# Minibinder variants against cancer-related nucleoside-triphosphatase

The target was cancer-related nucleoside-triphosphatase isoform X1 from Gnathostomata, or possibly one domain of it.

Target sequence: MRGRKGGASGRRRRGLGHGQGLNPRRDPRPGLTGMARHVFLTGPPGVGKTTLIQKASEVLKSSGVPVDGFYTEEVRQGGRRIGFDVVTLSGMRGVLSRIGSEPPPGKRECRVGQYVVDLTSFEHLALPVLRNAGSSSGPGQRVCVIDEIGKMELFSQPFIQAVRQTLCTPGTVVLGTIPVPKGKPLALVEEIRNRNDIQVFSVTKENRNHLLPDIVRCVQSGRK

Starting binder sequence: SKAAIDAYYDRLMRQAQEGEERRRVARRAAGPEGAEEMDERDSDRVMDEIFQLLLKLARLLNQ

All structures and effects on binding were computed rather than measured.

## 1. p.Asp48Thr

Asp48, on binder helix 2, formed a salt bridge with target Lys55. With threonine in its place, predicted binding was weaker than for the parent sequence. The design could not be placed reliably on the target, but a neutral side chain would presumably have forfeited the charge pair.

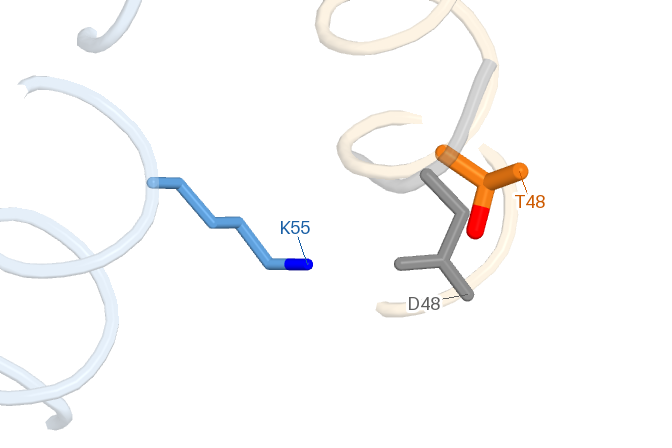
Mutation p.Asp48Thr is overlaid on the parent pose near target Lys55, with the old side chain gray, the new one orange and the target residue blue. Dashes in these pictures mark polar contacts in a single prediction; some don't hold up in repeat predictions, and the text doesn't count them.

## 2. p.Met47Glu

Met47 of binder helix 2 lay against target Leu52, Lys55, Arg208 and Asn209. Its mutation to glutamate was expected to reduce affinity sharply, and no dependable pose emerged. Despite the two basic neighbours, this site probably favored nonpolar packing against the leucine and the aliphatic stems of lysine and arginine.

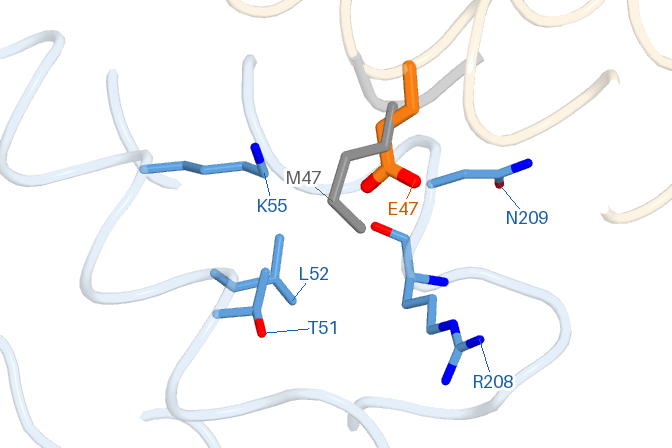
Mutation p.Met47Glu is overlaid on the parent pose among target Thr51, Leu52, Lys55, Arg208 and Asn209.

## 3. p.Asn62Ile

Near the end of binder helix 2, isoleucine replaced Asn62, which rested on target Ser63. Predicted binding was much weaker. The new contacts were uncertain, though a polar amide may have suited the serine better than a branched hydrocarbon did.

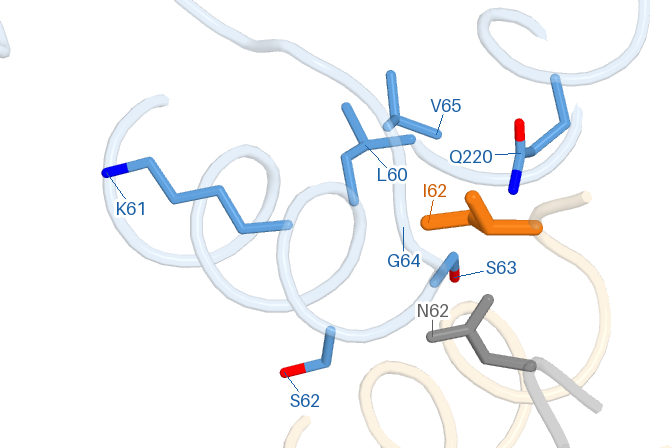
Mutation p.Asn62Ile is superposed on the parent pose beside target Leu60 through Val65 and Gln220.

## 4. p.Asn62Leu

This design put leucine at the same binder position, opposite target Ser63. It too was expected to reduce affinity greatly, and its placement was unresolved. Leucine suits helices well, so lost polarity seemed a likelier explanation for both results than isoleucine's branching.

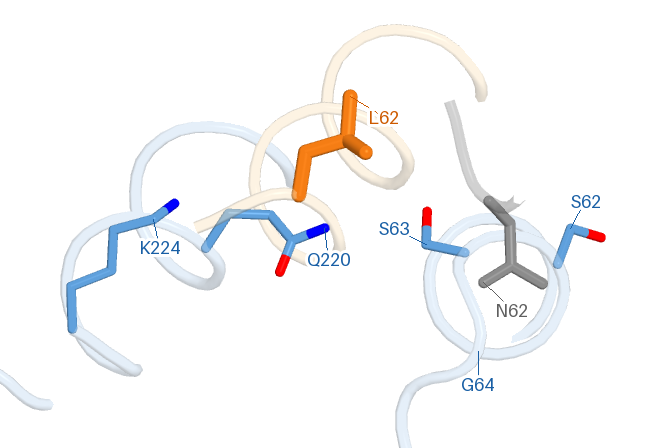
Mutation p.Asn62Leu is overlaid on the parent pose near target Ser62, Ser63, Gly64, Gln220 and Lys224.

## 5. p.Val46His

Binder Val46, which contacted target Asn209 from helix 2, became histidine. Predicted binding weakened, leaving no trustworthy pose. The larger, more polar ring may have fitted poorly where a compact valine had sat.

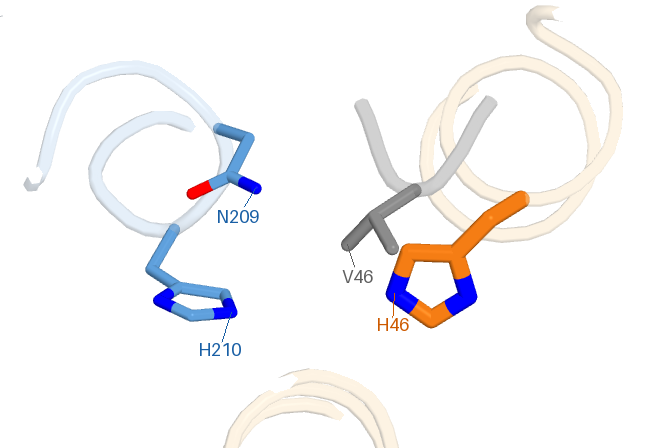
Mutation p.Val46His is superposed on the parent pose beside target Asn209 and His210.

## 6. p.Ile50Gly

In the middle of binder helix 2, Ile50 leaned on target His210 and Pro213. Mutation to glycine gave far weaker predicted binding. The resulting geometry was uncertain, but removing the side chain probably left a packing gap and may also have loosened the helix.

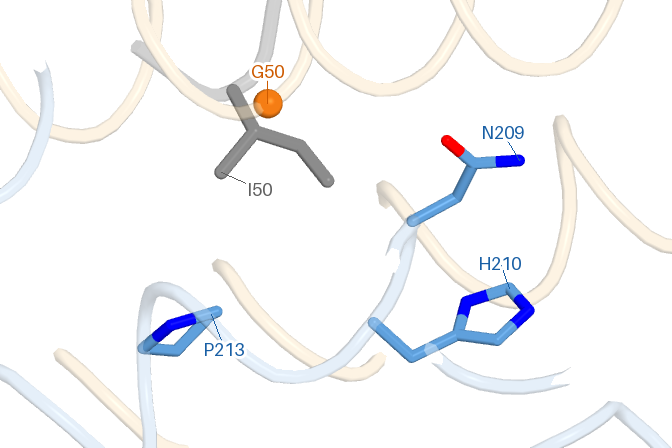
Mutation p.Ile50Gly is shown with target Asn209, His210 and Pro213.

## 7. p.Leu55Val

Leu55 on binder helix 2 packed against target Glu58 and Val59. Shortening it to valine was expected to reduce affinity. No reliable contacts could be assigned, although valine's shorter reach and lower helix propensity were both plausible causes.

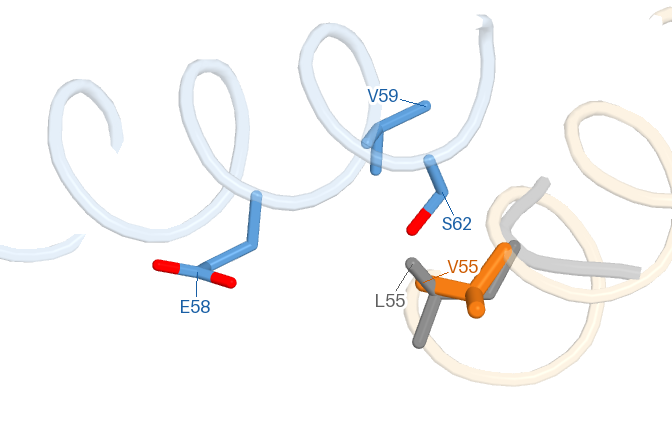
Mutation p.Leu55Val is shown with target Glu58, Val59 and Ser62.

## 8. p.Leu55Arg

Arginine next replaced the same binder leucine beside target Glu58 and Val59. Predicted binding was much weaker than for the parent sequence, with no well-defined pose. Any attraction to the glutamate apparently counted for little, and together with the valine result this suggested a need for both leucine's reach and its nonpolar tip.

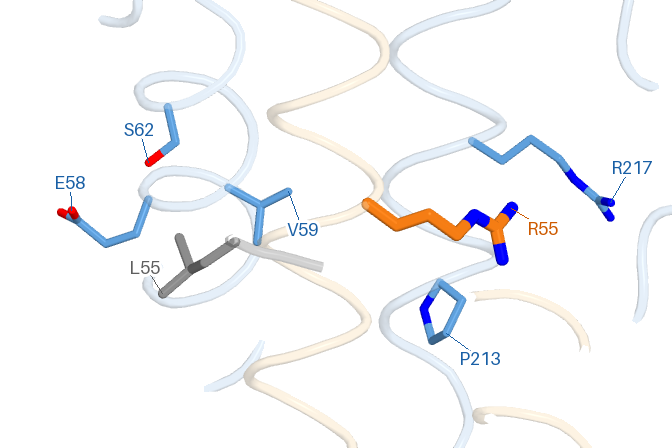
Mutation p.Leu55Arg is overlaid on the parent pose with target Glu58, Val59, Ser62, Pro213 and Arg217.

## 9. p.Gln17Met

On binder helix 1, Gln17 only grazed target His210. Changing it to methionine left predicted binding essentially unchanged. The methionine settled more fully against the histidine, but this seemingly brought no net benefit, and the parent sequence kept glutamine.

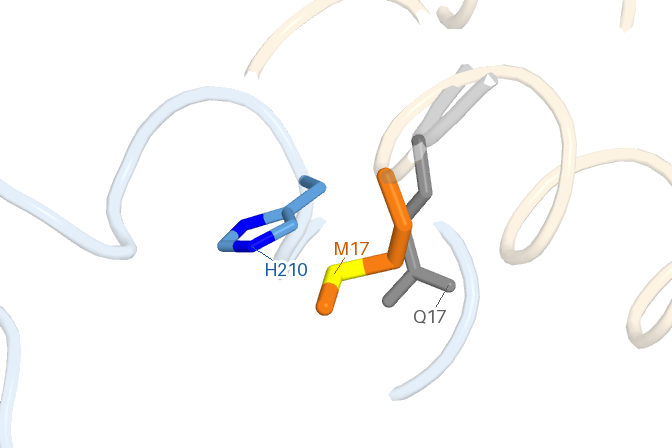
Mutation p.Gln17Met is shown beside target His210.

## 10. p.Ser43Asp

Ser43 of binder helix 2 made glancing contact with target Lys205, Arg208 and Asn209. An aspartate here was expected to reduce affinity, and the design could not be positioned with confidence. The nearby positive charges did not explain this result; perhaps the carboxylate lost hydration without reaching a good salt-bridge geometry.

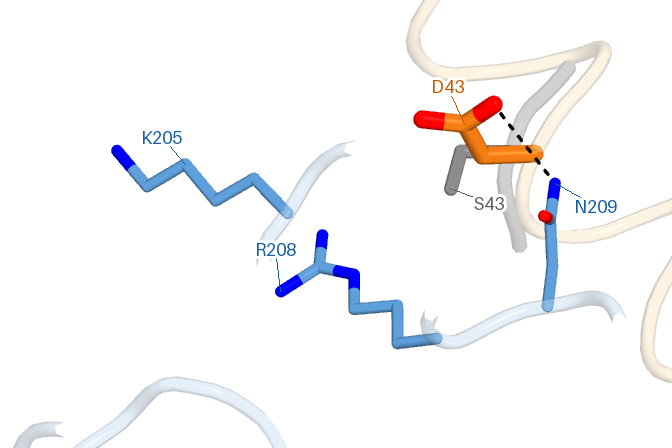
Mutation p.Ser43Asp is shown with target Lys205, Arg208 and Asn209.

## 11. p.Glu20Trp

Tryptophan replaced Glu20, which lay against target His210 from binder helix 1. Predicted binding was stronger, and this design became the parent sequence.

Trp20 itself only brushed target Glu206 and Asn209. Elsewhere, binder Asp6 gained a backbone hydrogen bond to target Arg217, and binder Asp44 formed a salt bridge with target Arg208. The benefit may have come from these indirect adjustments, or from removing a negative charge near target Glu206.

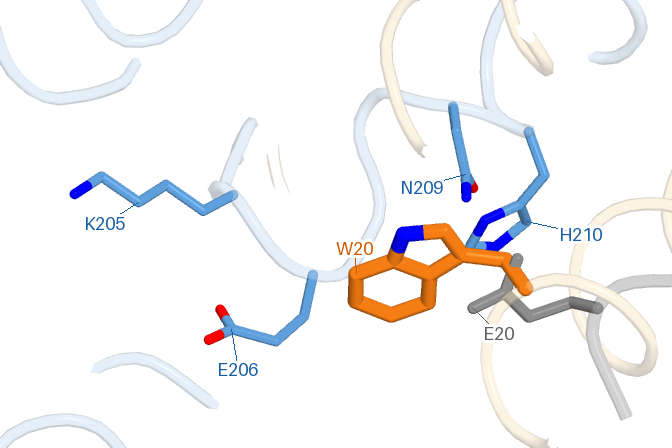
Mutation p.Glu20Trp is shown with target Lys205, Glu206, Asn209 and His210.

## 12. p.Phe51Met

Phe51 on binder helix 2 nestled among target Lys55, Glu58, Val59 and Leu212. With methionine there, predicted binding was far weaker, and the mutation was dropped. No convincing pose remained, but a flexible chain probably could not reproduce the ring's broad packing surface.

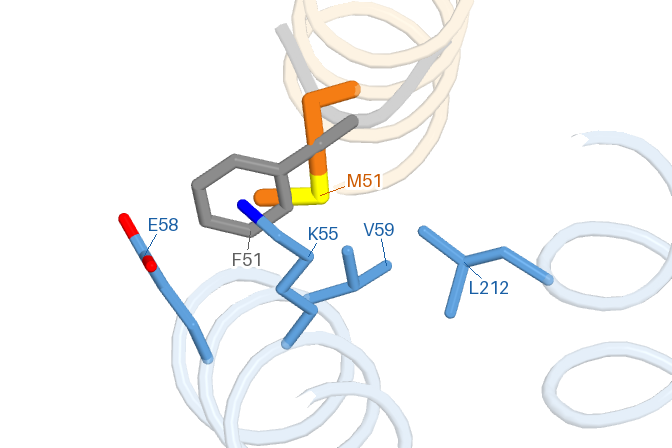
Mutation p.Phe51Met is shown among target Lys55, Glu58, Val59 and Leu212.

## 13. p.Met13Val

In the parent sequence, Met13 of binder helix 1 now contacted target His210 and Asp214. Mutation to valine was expected to enhance affinity greatly and was carried forward.

Val13 touched target Pro213 only lightly, and the binder shifted on the target. Binder Asp6 lost its hydrogen bond to target Arg217, while binder Tyr9 lost its packing against target Pro213 and Arg217. These losses did not account for the gain; possibly the smaller side chain let the binder seat better as a whole.

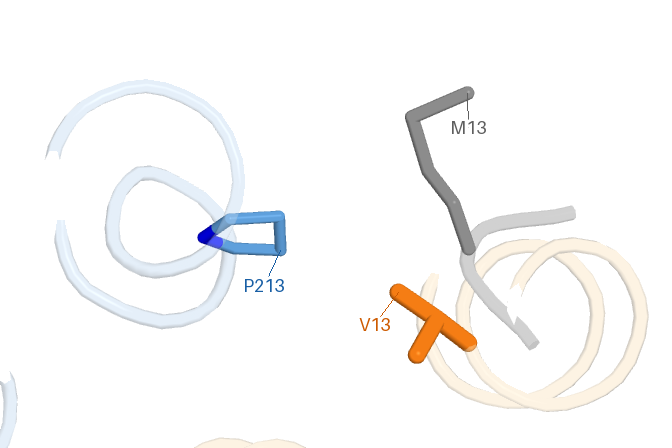
Mutation p.Met13Val is shown near target Pro213, with the previous binder superposed on the new pose.

## 14. p.Phe51Leu

Binder Phe51, still set against target Lys55, Glu58, Val59 and Leu212, was changed to leucine. Predicted binding weakened sharply, and the arrangement of the complex became uncertain. As with methionine, hydrophobicity alone appeared insufficient, pointing to the size and flat shape of the ring.

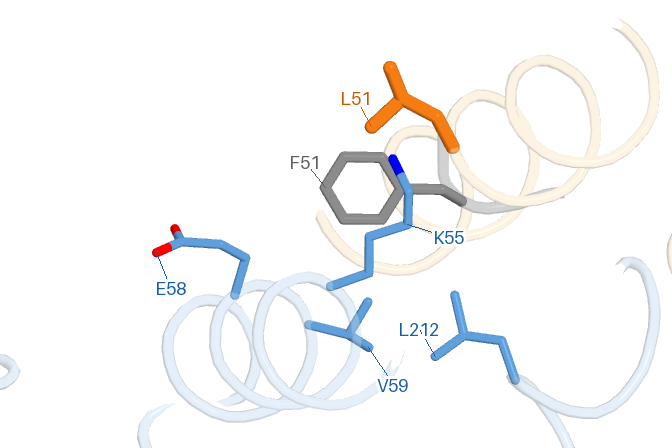
Mutation p.Phe51Leu is overlaid on the parent pose among target Lys55, Glu58, Val59 and Leu212.

## 15. p.Asp10Met

Asp10 of binder helix 1 had originally paired with target Arg217, but had no persistent target contact in the current parent sequence. Replacing it with methionine gave stronger predicted binding, and the mutation was retained.

Met10 just reached target Pro213 and Arg217. Binder Gln17 gained a hydrogen bond to the backbone of target Asn209, and binder Ser43 gained one to target Arg208. Binder Met47 regained contact with target Leu52, while binder Ile50 lost its contact with target His210. The improvement may therefore have reflected small adjustments across the interface more than the methionine's own packing.

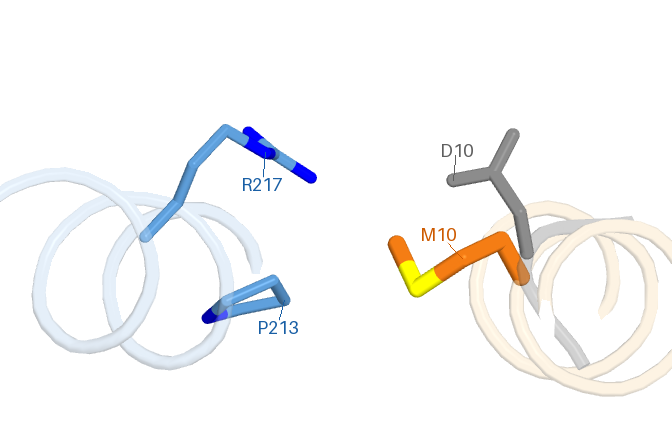
Mutation p.Asp10Met is shown with target Pro213 and Arg217.

## 16. p.Val25Arg

Val25 on binder helix 1, which made no consistent contact with the target, became arginine. Predicted affinity stayed about the same, and the parent sequence was kept. The arginine likewise found no steady partner, probably because it lay outside the interface. Binder Met47 lost a backbone hydrogen bond to target Asn209 at no evident cost.

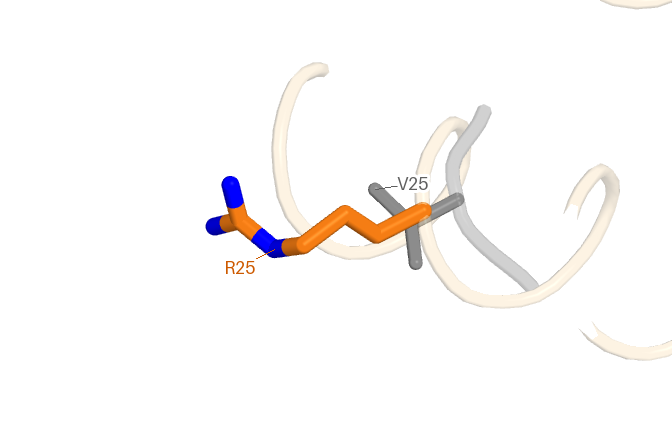
Mutation p.Val25Arg is shown with no target residue near enough to draw.

## 17. p.Met47Glu

Binder Met47 now packed against target Leu52, Lys55, Arg208, Asn209 and Leu212, and made the backbone hydrogen bond to Asn209. In this background, too, glutamate was expected to reduce affinity severely. No reliable pose was obtained, but the repeated result suggested a high cost for burying a carboxylate here.

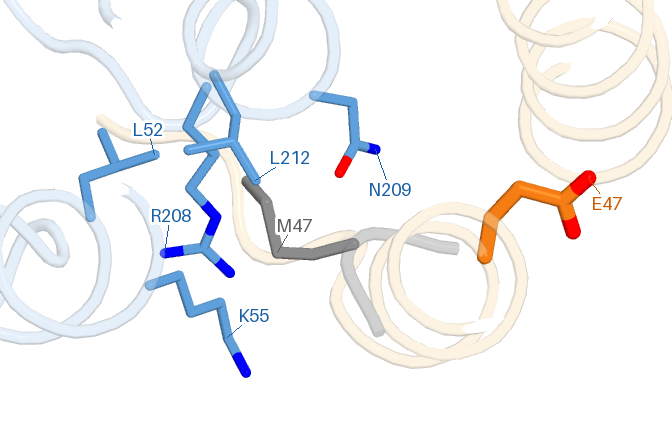
Mutation p.Met47Glu is overlaid on the parent pose among target Leu52, Lys55, Arg208, Asn209 and Leu212.

## The best design and what the predictions favored

Design 15 was the best overall, combining p.Asp10Met, p.Met13Val and p.Glu20Trp. Its predicted binding was far stronger than that of the starting binder, and its interface was modelled with confidence.

Final binder sequence: SKAAIDAYYMRLVRQAQEGWERRRVARRAAGPEGAEEMDERDSDRVMDEIFQLLLKLARLLNQ

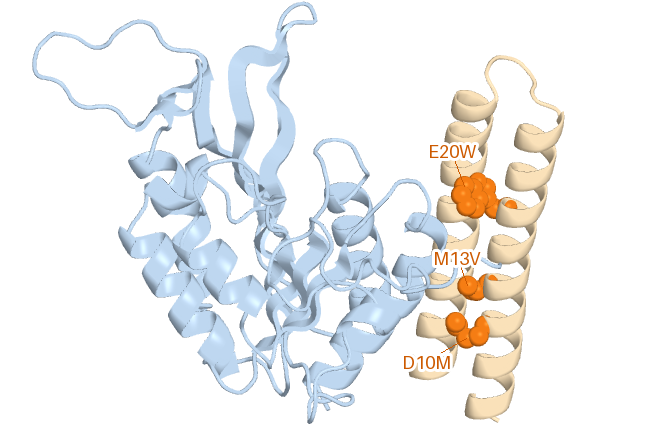
The final complex is shown with the target pale blue, the binder pale orange and the side chains introduced by p.Asp10Met, p.Met13Val and p.Glu20Trp as orange spheres.

Binder helix 2 carried the core of the interface, with Met47, Ile50, Phe51, Leu54 and Leu55 covering the target's helical surface around Leu52, Val59, Leu212 and Pro213. The predictions favored a long nonpolar side chain at binder position 47, hydrophobic bulk at 50, an aromatic ring at 51 and leucine at 55. Around that core, they preferred the binder's small Ser43, compact Val46, acidic Asp48 and polar Asn62 to the alternatives tried.

Polar contacts bordered this patch. Binder Glu40 and Asp44 formed salt bridges with target Lys205 and Arg208, respectively, and binder Glu21 hydrogen-bonded to target His210, although none of these positions was mutated. On binder helix 1, the predictions favored methionine at 10, the smaller valine at 13 and tryptophan at 20, which rested against target Glu206 in the final model.

By the same predictions, the binder changes to avoid were trimming the side chains at 50 and 55, removing the ring at 51, putting a hydrophobic residue at 62, and introducing an acid at 43 or 47 or an arginine at 55 merely because the target had an opposite charge nearby.